# Substitutions in a minibinder against a Clostridioides difficile tetratricopeptide repeat protein

The target is a tetratricopeptide repeat protein from Clostridioides difficile.

Target sequence: VVYSGKTKKYISESIYQLAITNKLLGNKDEAIKYYKKYINTYTKNDQYYDDSYYELGMLYYDNGDLKNAQQTFYSLRSEVPDSMYNNSKIKEILSEK

Starting binder sequence: MIRKIIKKLLRILKEYIESEESDDFHSPLGYLKKPFKKVREKFESGNIPEAISSSSDKKDSKMIIAERKIMIILEYILDD

Predicted structure:
């Protein structure tokens, strides 16, 4: 059983804060875990959906996992084609071999 | 220092999310109120370096913002 609609908002913000704060602390594996949780739990209609995709892709990229980074950025482009994150940086990463 | 406070807040927030995902619907969140109150008291009474506000360290600034956001969430959820 899940909480009410107001609780849903704070749950989604909590998951995002778990992700970004773990990233700030250098806990990359935990950050990846919670960014993945966000995009698997929520949709493009939720505030941090494209942010979570972008941050996840960049975490993979910075870890040297080009395959997962590119898969993540392709999914971002497909799921949120009008995202401001679909920019020259992502194009560069998607072009790498 | 702010990293220590953030780590404690993050642990409390993680337990909240894990409790929400538990099949045990009788697991009240009340057990988190006391640890949260203690962390908030340390933040409000602790020696937060005043130089952080004048520092150009971008990670420290982002950590202050993260601390405030987590504090606001936990205050709403756990309301002391």
């Amino acid at each position: 059983v899940v909480y009410s609609g107001k609780t849903k908002k704070y749950i989604s913000e909590s998951i995002y804060q778990l992700a970004i704060t773990n990233k700030l602390l250098g806990n990359k594996d935990e950050a990846i875990k919670y960014y993945k949780k966000y995009i698997n739990t929520y949709t493009k209609n939720d505030q941090y959906y494209d942010d979570s995709y972008y941050e996840l892709g960049m975490l993979y990229y910075d870890n040297g996992d080009l395959k997962n980074a590119q898969q993540t950025f392709y999914s971002l482009r497909s799921e949120v084609p009008d995202s401001m994150y679909n920019n020259s940086k992502i194009k560069e990463i998607l072009s790498e071999k | 220092m702010i990293r220590k406070i953030i780590k404690k807040l993050l642990r409390i927030l993680k337990e909240y999310i894990e409790s929400e995902e538990s099949d045990d619907f009788h697991s009240p969140l009340g057990y988190l109120k006391k640890p949260f109150k203690k962390v908030r008291e340390k933040f409000e009474s602790g020696n937060i370096p005043e130089a952080i506000s004048s520092s150009s360290d971008k990670k420290d600034s982002k950590m202050i913002i993260a601390e405030r956001k987590i504090m606001i969430i936990l205050e709403y959820i756990l309301d002391d």

All structures and binding outcomes here are computed predictions, with no affinity measurements behind them.

## I6A

Ile6, in the binder's first helix, rests against target Leu25. What happens when it becomes alanine?

Predicted binding is improved, and this variant becomes the baseline. Ala6 still reaches Leu25, so a methyl group seems sufficient, and alanine's strong preference for helices may also help.

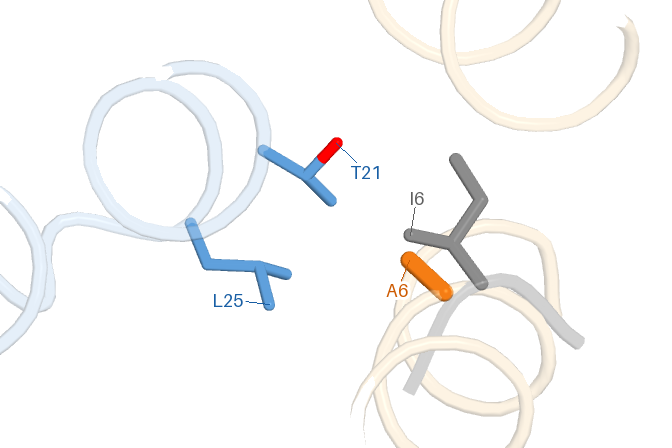
I6A beside target Thr21 and Leu25, with the old side chain gray, the new one orange and target residues blue. Only one of the repeated predictions is pictured each time, with dashes for its possible hydrogen bonds; a bond that most other predictions lack is treated as absent in the text.

## I17L

Binder Ile17, also in helix 1, touches target Ile11 and Ser14. How does its isomer leucine fare?

It ranks far lower, and Ile17 stays. The model cannot place the variant reliably. Leucine branches one carbon farther from the backbone, so shape probably matters here as well as hydrophobicity.

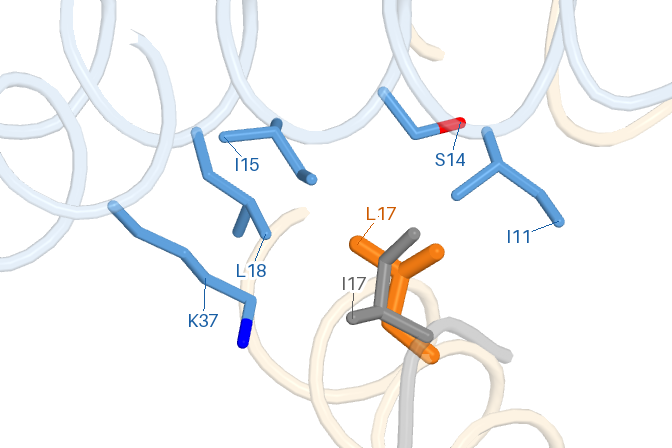
I17L with target Ile11, Ser14, Ile15 and Leu18.

## L10P

Binder Leu10 lies against target Leu18, Thr21 and Asn22. What does proline do here?

The substitution is computed to be strongly unfavorable and is discarded. No dependable complex emerges. Proline lacks the backbone amide hydrogen that helices use, and likely distorts helix 1.

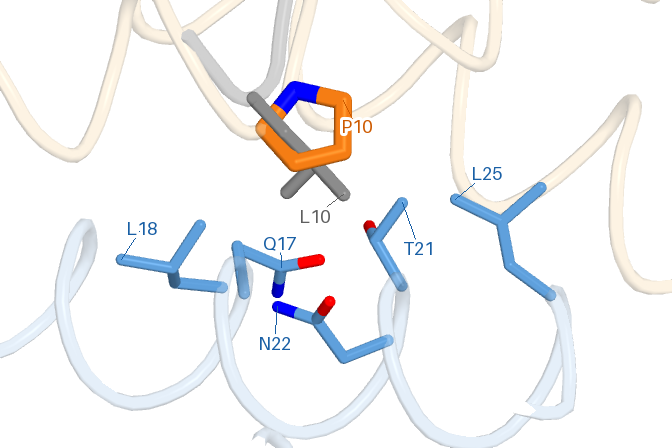
L10P with target Leu18, Thr21 and Asn22.

## L13I

One turn along, binder Leu13 meets target Ser14 and Leu18. How does isoleucine compare?

The variant is much less likely to bind, by the model, so Leu13 remains. Its placement is uncertain. Branching next to the backbone may crowd the interface or suit the helix less well.

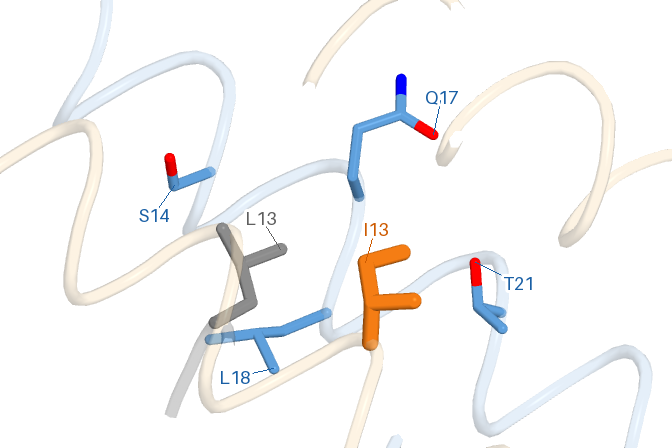
L13I overlaid on the baseline pose, near target Ser14, Gln17 and Leu18.

## I17L and K62R

Binder Ile17 contacts target Ile11 and Ser14, while Lys62, in binder helix 4, touches target Leu24. What follows from making them leucine and arginine?

Predicted binding is greatly reduced, and neither is kept. No reliable arrangement is found. Since I17L alone has a similar effect, arginine evidently offers no rescue, though its own contribution is unknown.

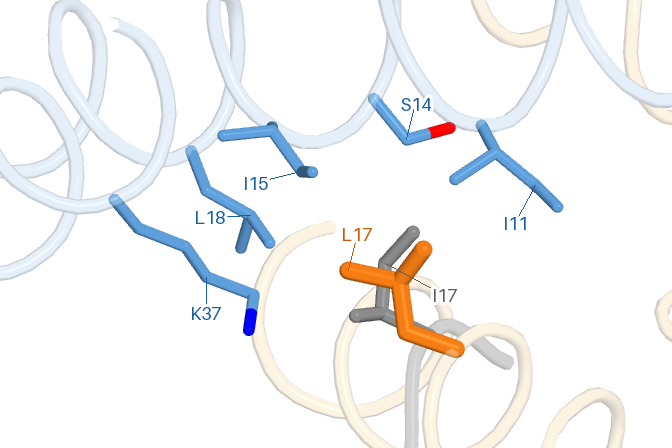
I17L, from the pair with K62R, near target Ile11, Ser14 and Leu18.

## E21R and Y76E

Binder Glu21 forms a salt bridge with target Lys37, and binder Tyr76 leans on target Tyr10. What if they become arginine and glutamate?

The pair is expected to hurt badly and is dropped. The binder has no trustworthy position on the target. Arginine may repel Lys37, and glutamate removes an aromatic partner for Tyr10; either or both could be responsible.

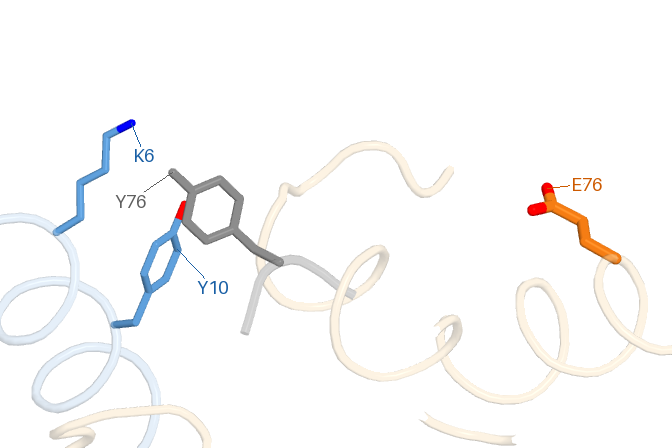
Y76E overlaid on the baseline pose, near target Lys6 and Tyr10.

## E20D

Glu20, in binder helix 1, lies alongside target Ile11. What is the effect of aspartate?

The variant ranks far lower, leaving Glu20 in place. Its binding mode is unresolved. With the charge conserved, the missing methylene is a plausible cause, since it leaves less nonpolar chain to meet Ile11.

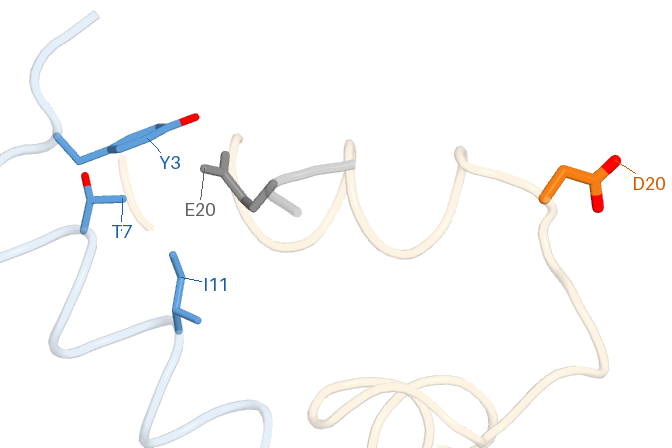
E20D overlaid on the baseline pose, near target Tyr3, Thr7 and Ile11.

## L10Q

Binder Leu10 contacts target Leu18, Thr21 and Asn22. How does glutamine do among these neighbors?

It is computed to be highly unfavorable and is not retained. Gln10 still touches Leu18 and Thr21, even hydrogen bonding to the latter, but binder Ala6 loses target Leu25. The new bond probably cannot repay the cost of partly burying a polar amide.

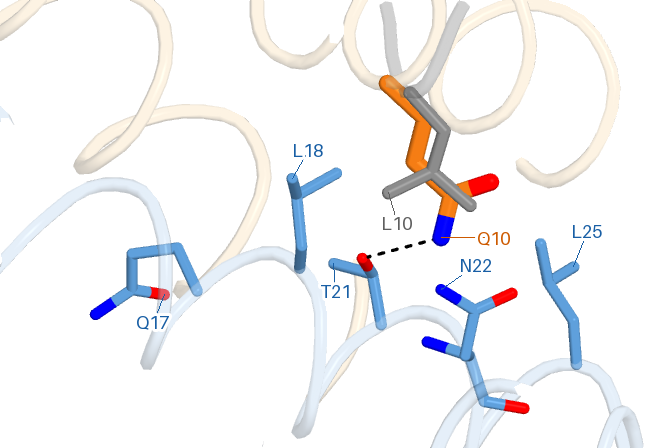
L10Q with target Leu18, Thr21, Asn22 and Leu25.

## K59L and I73L

In binder helix 4, Lys59 only grazes target Leu24, and Ile73 touches target Glu13. What happens with leucine at both positions?

The variant ranks higher and becomes the baseline. Leu59 settles against Leu24, and Leu73 reaches target Tyr10 and Ser14 as well as Glu13, although binder Lys69 loses target Gln17. Broader nonpolar packing is the likely reason, but neither substitution can be credited alone.

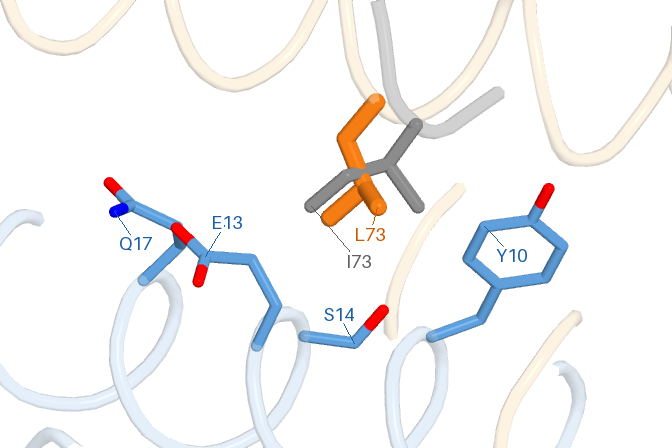
I73L with target Tyr10, Glu13, Ser14 and Gln17.

## E20K and I77L

Binder Glu20 touches target Ile11, and binder Ile77 touches target Tyr10. What do lysine and leucine, respectively, bring?

Predicted binding is essentially unchanged, so the baseline stands. Lys20 keeps the Ile11 contact, hinting that length matters more than charge there, while Leu77 only brushes target Tyr10, Ile11 and Ser14.

Elsewhere, binder Lys7 gains target Leu25, and binder Lys14 and Glu18 form salt bridges with target Glu30 and Lys33. Binder Tyr16 loses target Tyr10 and Ser14, and binder Ile70 loses target Gln17. These gains and losses may cancel.

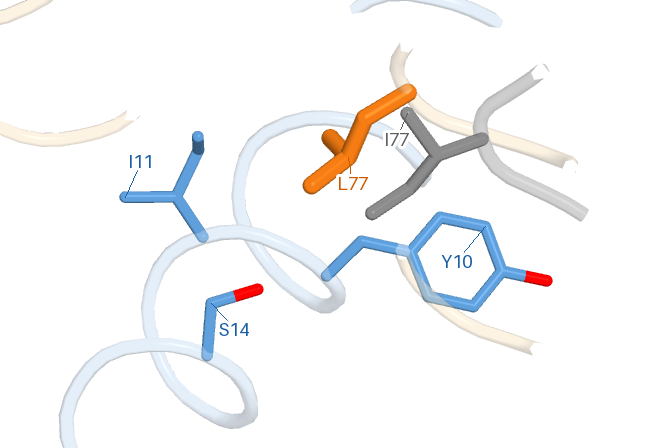
I77L with target Tyr10, Ile11 and Ser14.

## L73E

Binder Leu73 sits among target Tyr10, Glu13 and Ser14. How does glutamate fare there?

It is expected to hurt severely, and Leu73 stays. The model finds no convincing complex, plausibly because the carboxylate sacrifices nonpolar packing and repels Glu13.

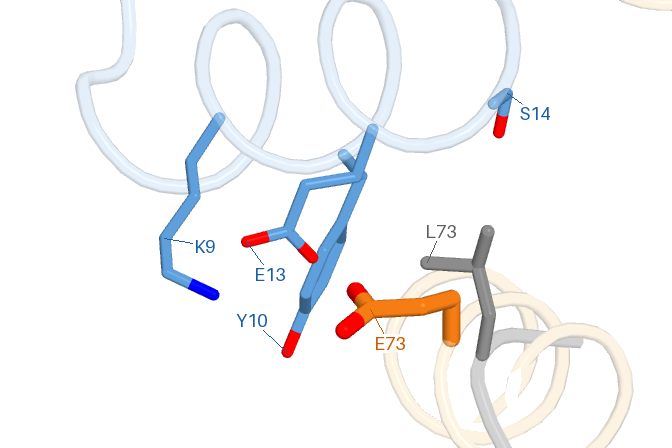
L73E with target Lys9, Tyr10, Glu13 and Ser14.

## K14I

Lys14, in binder helix 1, makes glancing contact with target Leu18 and Tyr34. What comes of isoleucine?

Predicted binding is sharply reduced, so lysine is kept. The variant cannot be placed with confidence, and the slight original contacts do not explain so large an effect.

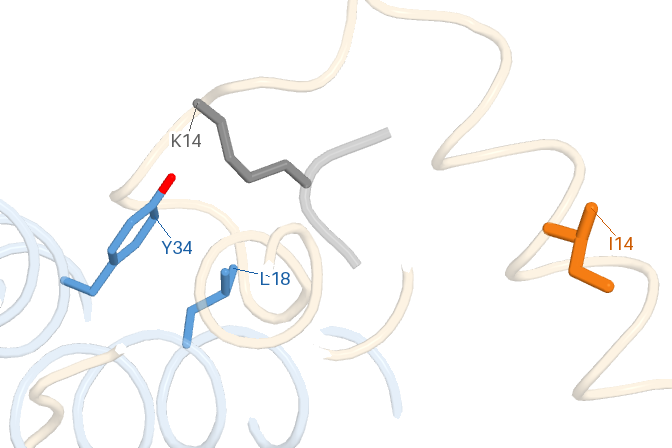
K14I overlaid on the baseline pose, near target Leu18 and Tyr34.

## E20D with Leu59 and Leu73 in place

Binder Glu20 still touches target Ile11. How does aspartate do on the present baseline?

By the model, this variant is far less likely to bind, and it is set aside. Its docking is again uncertain, supporting the inference that position 20 needs a longer side chain.

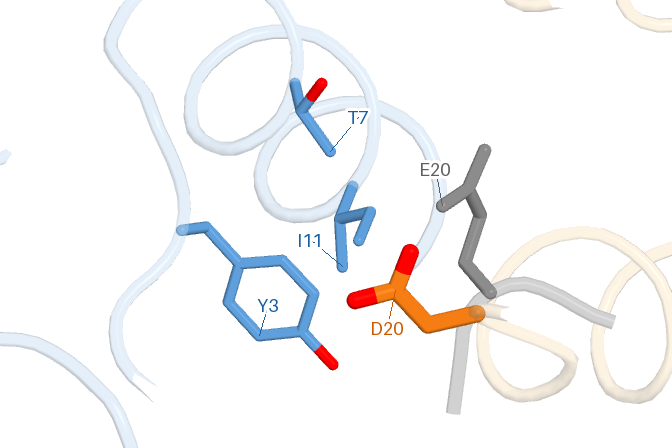
E20D superimposed on the baseline pose, beside target Tyr3, Thr7 and Ile11.

## L10A

Binder Leu10 continues to meet target Leu18, Thr21 and Asn22. What happens with alanine?

The substitution is computed to be favorable and joins the baseline. Ala10 only skims Leu18 and Thr21, but binder Lys7 gains target Leu25, and binder Leu13 and Lys69 gain target Gln17. A small side chain may let its neighbors settle closer, without proline's backbone disruption or glutamine's polar bulk.

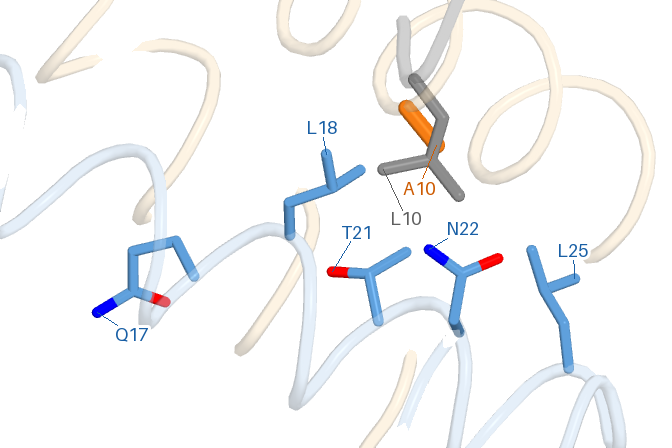
L10A with target Gln17, Leu18, Thr21 and Leu25.

## I17L and K62R with Ala10 in place

Binder Ile17 now contacts target Ile11, Ser14, Ile15 and Leu18, and binder Lys62 touches target Leu24. How do leucine and arginine compare in this setting?

The pair ranks far lower and is not adopted. Once more there is no reliable complex. Every variant containing Leu17 behaves this way, suggesting that the patch fits isoleucine's shape.

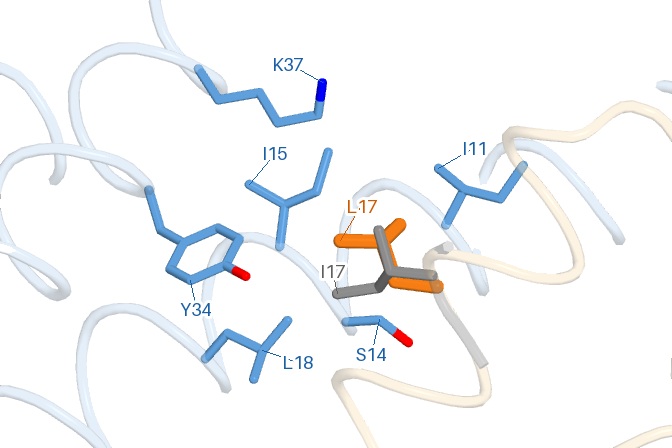
I17L with target Ile11, Ser14, Ile15, Leu18 and Tyr34.

## K62R and I70N

In binder helix 4, Lys62 touches target Leu24 and Ile70 rests on target Thr21. What if they become arginine and asparagine?

Predicted binding is greatly reduced, and the baseline is retained. The binder shifts: Arg62 forms salt bridges with target Asp50 and Asp51, while Asn70 hydrogen bonds to target Gln17 and Thr21 and touches Ile20. Binder Phe36, Lys58 and Leu59 pick up target Tyr10, Met84 and Tyr85, respectively.

However, binder Leu59 and Met63 both leave target Leu24, and Met63 also leaves target Leu25. The new contacts apparently cannot replace that hydrophobic packing, though the two substitutions' roles cannot be separated.

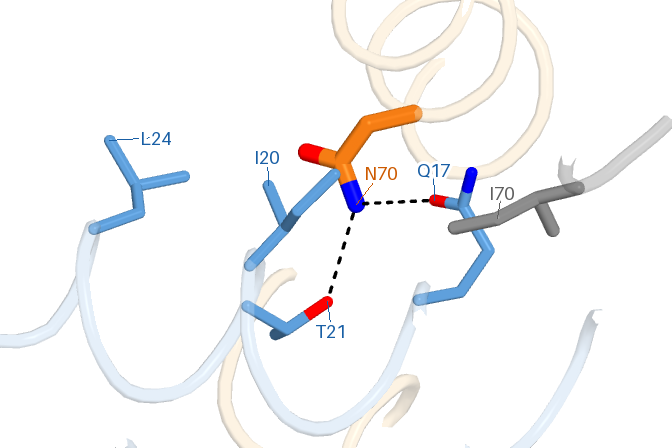
I70N with the old binder overlaid on the new pose, near target Gln17, Ile20, Thr21 and Leu24.

## I6A, L10A, K59L and I73L together

The best design carries these four substitutions and ranks far higher than the start in predicted binding.

Final sequence: MIRKIAKKLARILKEYIESEESDDFHSPLGYLKKPFKKVREKFESGNIPEAISSSSDKLDSKMIIAERKIMILLEYILDD

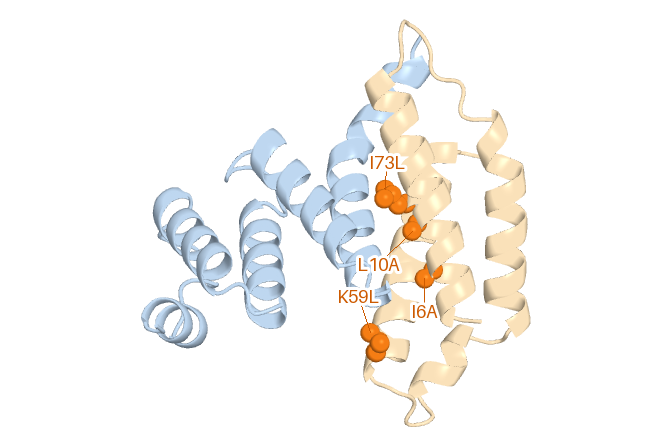
The whole final complex, with the target pale blue, the binder pale orange and side chains that differ from the start as orange spheres.

The predictions favor a largely nonpolar interface carried by binder helices 1 and 4. On helix 1, they favor small alanines at position 6, facing target Leu25, and position 10, near target Leu18 and Thr21. Binder Leu13 and Ile17 cover the patch around target Ser14 and Leu18, each preferred over its isomer. Position 20 appears to need a long side chain beside target Ile11, and Lys14 is best kept. Binder Tyr16 hydrogen bonds to the backbone of target Thr7, and binder Glu21 and Asp79 pair with target Lys37 and Lys6, though no variant isolates these interactions.

On helix 4, the predictions favor hydrophobic side chains: binder Leu59 and Met63 at target Leu24, binder Ile70 at target Thr21, and binder Leu73, Tyr76 and Ile77 around target Tyr10. They disfavor proline or glutamine at position 10, aspartate at 20, an acid facing target Glu13, and new polar contacts that come at the expense of hydrophobic packing.